# Designing a nanobody against an ATP synthase delta/epsilon domain

A protein face built largely from β-strands poses an awkward chemical problem: a binder must cover its greasy side chains without stranding the polar groups that lie among them. Here the target was a Parcubacteria protein containing the N-terminal domain of the ATP synthase F1 delta/epsilon subunit, and the binder was a nanobody of 121 residues. All structures and binding effects were predicted by computer, and none was measured.

Target sequence: MKLGIYSLEKTLFEGDAEKIIARTPLGEITVLDKHLPLISTLNGPSVDVIDKKEERTIIRISSGFLEVRPESEAIILAEEK

Starting nanobody: QVQLVESGGGLVQAGGSLRLSCAASGRTISDYAMGWFRQAPGKEREFVAVVNYDGSGTDYAHSVKGRFTISRDNAKNTVYLQMNSLKPEDTAVYYCAVLNFRLGEGASVYWGQGTQVTVSS

Co-folded model of the target and the binder:
């Protein structure tokens, strides 16, 4: 899927993701490619991005919003930690 | 540019209901997530509710879950917040927001002017 993670000031991440691991108030969620559309608030401490080579990128956040759209797009608006 | 105008605020007794509306102009909102936030005197603005672009998904602050319902009517370019079982703690200025975040373009938030909600005991 295509993923963008942004704060109001800058881009925190842009790229392809196989998995997105994030924390909601109700617990940890994992978003895979072709996930149904959703919107959720996020808590810290991070968003973990796993690519097709299984390399992990960790984006530190304190809070945010995740939107998953059709056509394998995911967007996070985050407050940096 | 988008302009957001909230309406429907007022004074209500605890246990009552209000329905807030947010009319958008200057830009259609059908491609954006929309949110409601609130700010009580002396406090920072806090999240209340969010709805995705087509209305199929929502999320809420724990303090309002089960009492408040966000919805949207993209044909009318309008977002709503149905507030039931109101408590004095819900007293705040309520703001509508466009959550403008697109792949490759970054993110921004556009705010309305706010509408006062006052809940008396």

Residues are numbered sequentially along each chain, without an antibody numbering scheme. In the starting model, the nanobody's framework residues F37 and F47 lay against target F65. Its CDR2 loop covered target I39, S40 and T41, while CDR3 reached Y6, I75 and L77. Each round made one change to the best design so far, called the parent.

Round 1. The change G106E replaced a CDR3 glycine that only grazed target Y6. It increased the nanobody's predicted affinity and was carried forward. E106 made no steady contact, but the pose shifted: binder F37 and R45 now packed on target L8, and binder E44 hydrogen-bonded to target S62. Binder D31, F37 and F47 let go of target R69, F65 and T41, respectively. Replacing a flexible glycine may have restricted the loop and favored this new seating.

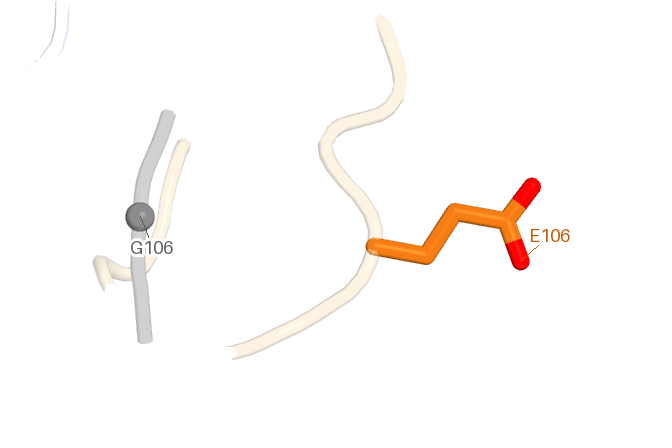
G106E, with the earlier binder laid onto the new pose, shows the old side chain in gray and the new in orange, with no target residue (blue in these close-ups) near enough to draw. In every panel, a dashed line is a polar contact in that particular model; the description keeps to bonds found in a majority of the models.

Round 2. N52S shortened a CDR2 asparagine that packed on target I39. The predicted effect was a large decrease in binding, so the parent stayed. Serine still touched I39, but the pose moved, losing the contacts with target L8 and S62 and recovering some from the starting design, including the bond to R69. The size and shape of asparagine may have helped hold the newer pose.

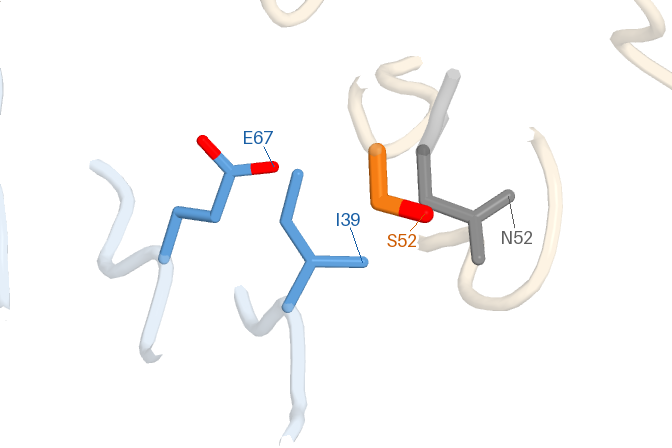
N52S is shown with target I39 and E67.

Round 3. G104D altered another CDR3 glycine, one that barely reached target E14. When it was introduced into the parent, predicted binding improved, and the variant became the new parent. D104 had no steady partner, so the contacts do not explain the gain. An effect on loop shape or overall charge is possible.

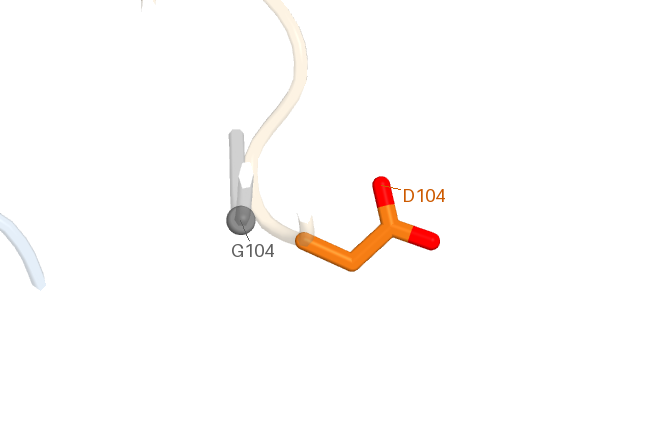
G104D is shown with no target residue close enough to draw.

Round 4. N52Y put a large aromatic ring in place of the asparagine resting on target I39. It yielded a binder predicted to grip far less firmly than the parent, and was dropped. No reliable pose emerged, leaving no new contacts to read. Since a smaller residue had also fared badly, the position seemed to need a close match to asparagine.

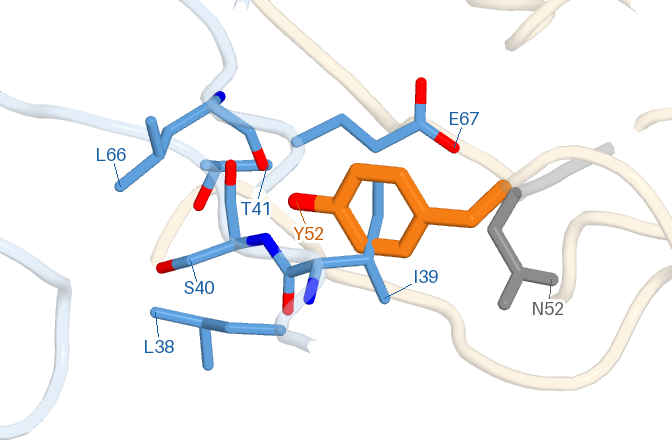
N52Y, laid onto the parent's pose, is shown with target L38, I39, S40, T41, L66 and E67.

Round 5. F101D exchanged a CDR3 phenylalanine, packed on target G4, Y6 and I75, for a small acid. Against the target, the variant was predicted to perform on par with the parent, which was retained. D101 formed a salt bridge with target R69. That charge pair plausibly made up for the lost aromatic packing.

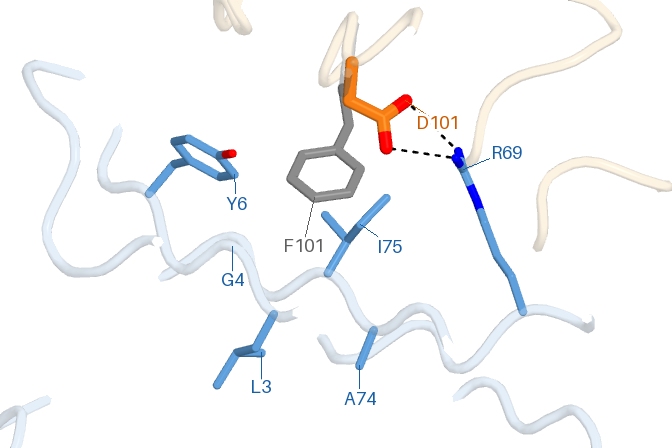
F101D is shown with target L3, G4, Y6, R69, A74 and I75.

Round 6. A97Y enlarged an alanine at the base of CDR3 that lightly touched target L77. With it in place, predicted binding fell sharply, and the change was discarded. The tyrosine packed on target F65 and L77, but binder F47 lost its packing on L8 and its backbone hydrogen bond to S63, and binder V50 left target S40. The ring probably acted as a wedge, making contacts of its own at the expense of those nearby.

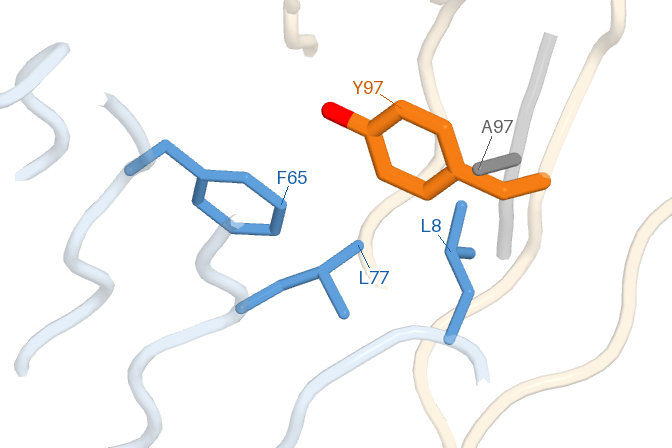
A97Y is shown with target L8, F65 and L77.

Round 7. D59Q replaced a CDR2 aspartate that packed on target S40 and hydrogen-bonded to S40 and T41, including the T41 backbone. The change greatly decreased predicted affinity and was not kept. The variant had no dependable pose. A short carboxylate is well suited to accepting bonds from hydroxyls and a backbone NH, and the longer, neutral glutamine probably could not reproduce that arrangement.

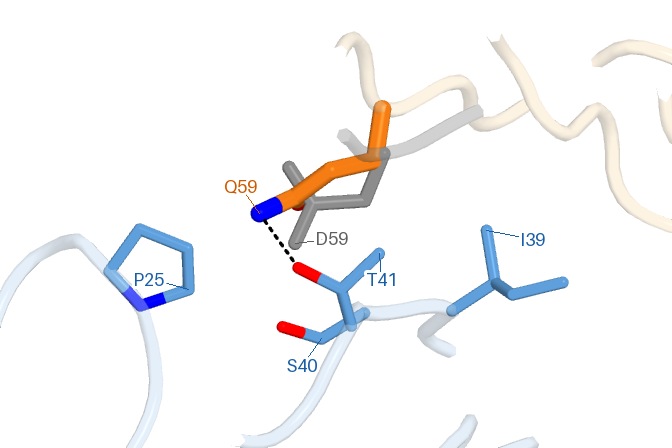
D59Q is shown with target P25, I39, S40 and T41.

Round 8. L103N made a polar residue of a CDR3 leucine that packed on target E73. The computed effect on binding was an increase, and this variant became the parent. N103 held no steady contact, but its neighbor R102 gained packing on target K10. Leucine against a glutamate was a poor chemical match, and an asparagine content to face water may have let the loop settle better.

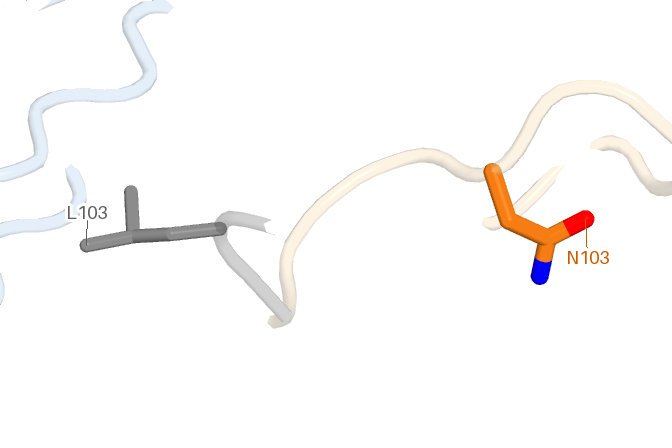
L103N is shown with the earlier binder laid onto the new pose and no target residue close enough to draw.

Round 9. F101N removed the ring that, in this parent, lay across target K2, L3, G4, Y6, E73 and I75. Once it was introduced, predicted binding declined, so F101 stayed. Asparagine kept only I75. Binder L99 and A107 picked up packing on target Y6, and L99 on I75, but L99 lost F65 and its backbone bond to R69, while binder A33 left target E67. Unlike aspartate in round 5, asparagine offered no charge to offset the missing ring, a likely explanation although the two had different parents.

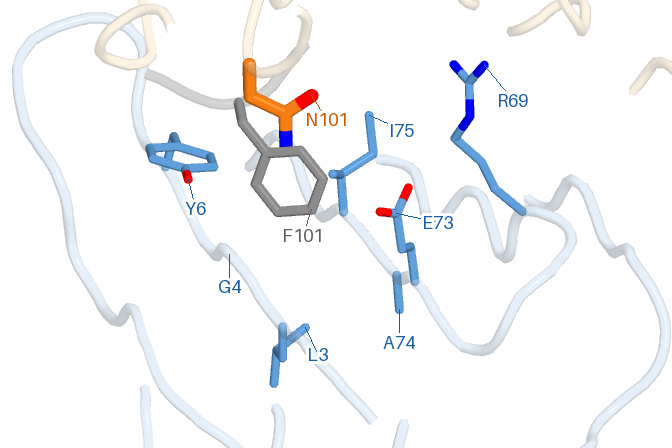
F101N is shown with target L3, G4, Y6, R69, E73, A74 and I75.

Round 10. I29F enlarged a CDR1 residue with no steady target contact. The resulting binder was predicted to hold the target less firmly than the parent, and was set aside. F29 made no steady contact either. Binder L99 and A107 gained packing around target Y6, but the salt bridge from binder E44 to target K81 disappeared, as did the packing of binder F47 on L8 and D59 on T41. Extra bulk within the nanobody may have disturbed its binding face indirectly.

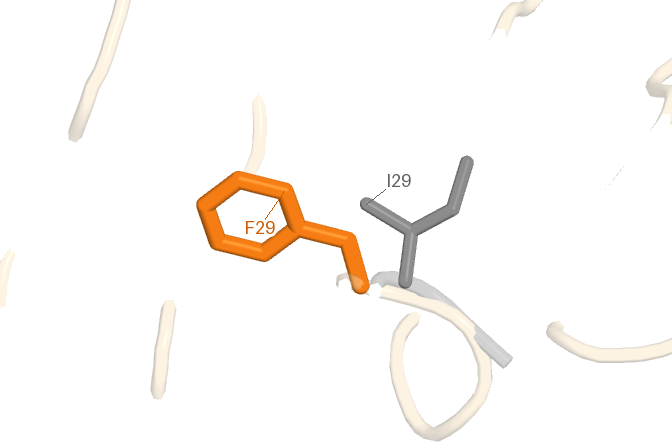
I29F is shown with no target residue near enough to draw.

Round 11. R102M replaced a CDR3 arginine that packed on target Y6 and K10. It also hydrogen-bonded to T11, to the backbones of S7 and K10, and through its own backbone to Y6. The variant performed worse than the parent in the prediction and was dropped. Methionine merely brushed Y6, and other losses included the bond from binder L99 to target R69 and the salt bridge to K81. Methionine has much of arginine's length but no side-chain hydrogen-bond donors, which this target loop apparently rewarded.

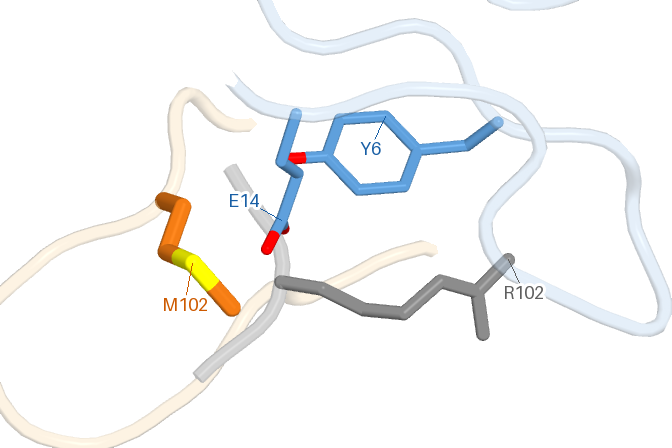
R102M, with the earlier binder laid onto the new pose, is shown with target Y6 and E14.

Round 12. Y32P put proline at a CDR1 position that only just touched target R69. With proline there, predicted binding fell steeply, and the parent stood. P32 had no steady contact. Binder L99 and R102 lost their backbone bonds to target R69 and Y6, and binder F101 left E73, although L99 and A107 gained some packing. The tyrosine may have been supporting CDR3, with proline further distorting the backbone.

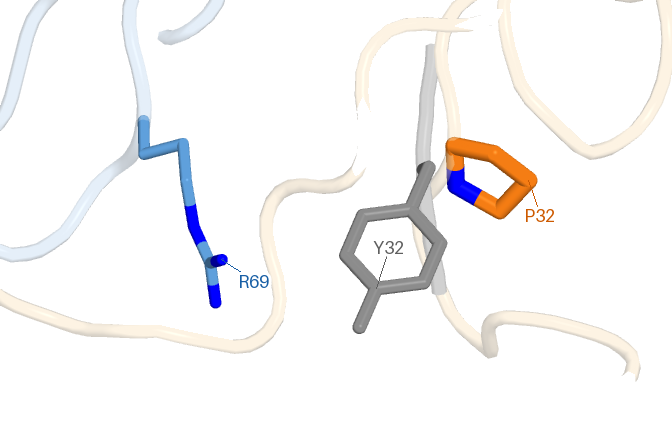
Y32P is shown with target R69.

Round 13. D59T swapped the aspartate bonded to target S40 and T41 for a short, branched alcohol. This change markedly lowered predicted affinity and was rejected. No trustworthy pose was found. Threonine can form hydrogen bonds, but it lacks the charge and forked tip of a carboxylate, so being small and polar was evidently not enough.

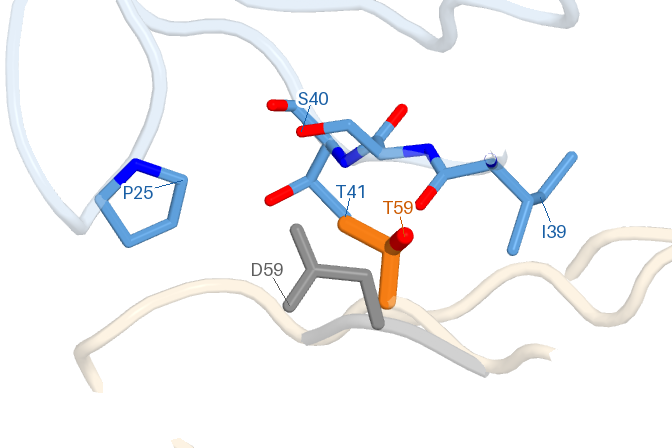
D59T, laid onto the parent's pose, is shown with target P25, I39, S40 and T41.

Round 14. D59E lengthened the same aspartate, at target S40 and T41, by one methylene. The predicted result was a large loss of binding, and aspartate was retained. Again the pose was too uncertain to interpret. Because glutamate preserved the charge, the results at this position together suggested a need for a carboxylate at just the reach of aspartate.

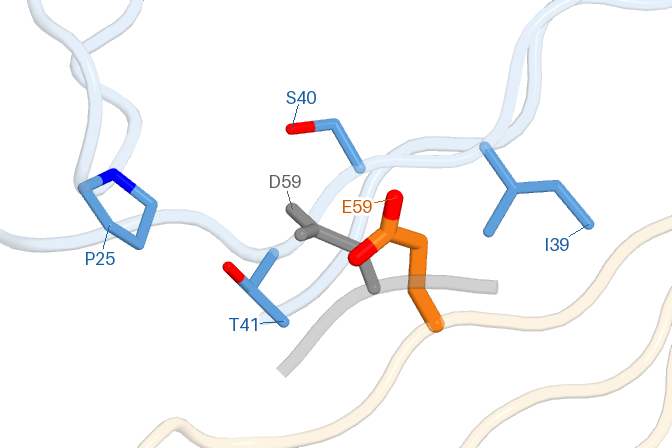
D59E is shown with target P25, I39, S40 and T41.

Round 15. Y32F removed only the hydroxyl from the tyrosine that skimmed target R69. When it entered the parent, modelled binding declined, and the change was not adopted. F32 still skimmed R69, yet binder L99 and R102 again lost their backbone bonds to the target, and binder A33 left target E67. The loss was smaller than with proline, suggesting that both ring and hydroxyl helped organize the loops.

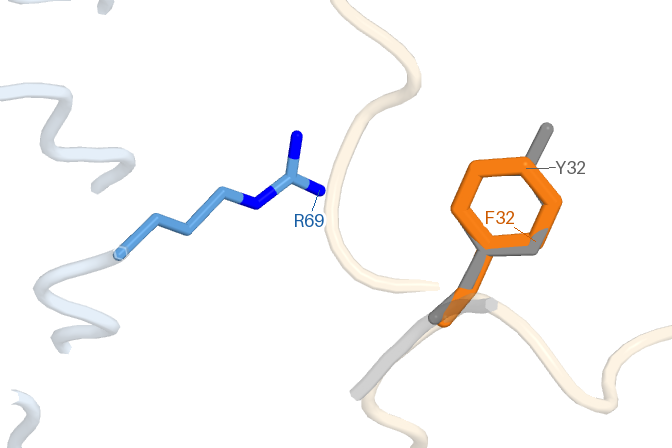
Y32F is shown with target R69.

Round 16. N52V offered a branched hydrophobic side chain in place of the asparagine on target I39. It gave a binder with a far weaker predicted grip, so the parent remained. No convincing pose formed. Valine might seem a natural partner for isoleucine, but with serine and tyrosine also faring badly, the asparagine amide probably had a structural role that the contacts do not reveal.

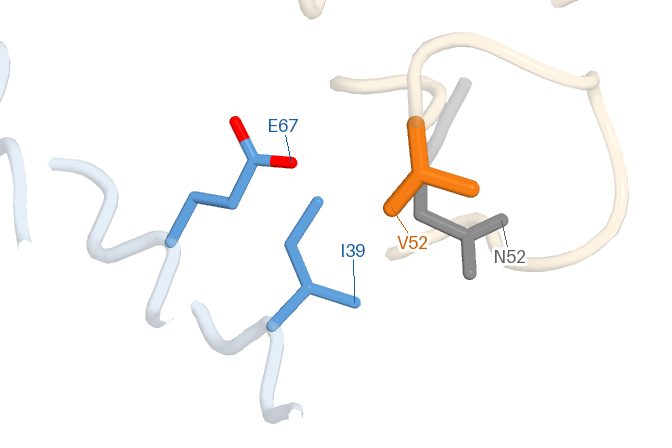
N52V is shown with target I39 and E67.

The best design was the parent established in round 8, carrying L103N, G104D and G106E. It was predicted to bind far better than the starting nanobody, with a confidently modelled interface.

Final nanobody: QVQLVESGGGLVQAGGSLRLSCAASGRTISDYAMGWFRQAPGKEREFVAVVNYDGSGTDYAHSVKGRFTISRDNAKNTVYLQMNSLKPEDTAVYYCAVLNFRNDEEASVYWGQGTQVTVSS

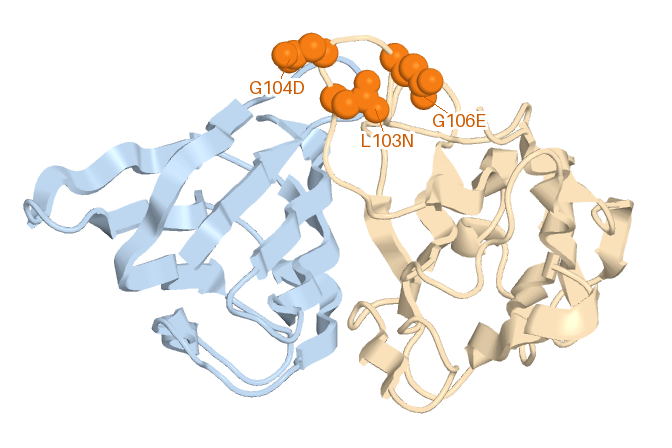
The final complex shows the target in pale blue, the binder in pale orange and the side chains that differ from the start as orange spheres.

The predictions favored a binder that covered the target's hydrophobic patches and anchored itself with well-placed polar groups. Binder F47 spread over target L8, F65 and L77, with F37, V109 and W111 also on L8, V50 on I39 and F65, and L99 on F65 and L77. Alongside, binder E44 paired with target K81, and R45 with E9 and E79. These binder positions were never varied, so their importance is inferred from contacts alone.

Among the positions tested, the models favored aspartate at 59 for target S40 and T41, asparagine at 52 beside I39, and arginine at 102 for the stretch from Y6 to T11. Position 101 suited an aromatic ring over Y6 and I75, though an aspartate paired with R69 did about as well in an earlier parent. Polar or acidic residues were preferred at 103, 104 and 106, where none made steady contact with the target. The predictions argued against added bulk at 29 or 97, against giving up tyrosine at 32, and against assuming that a similar side chain can stand in at 52 or 59.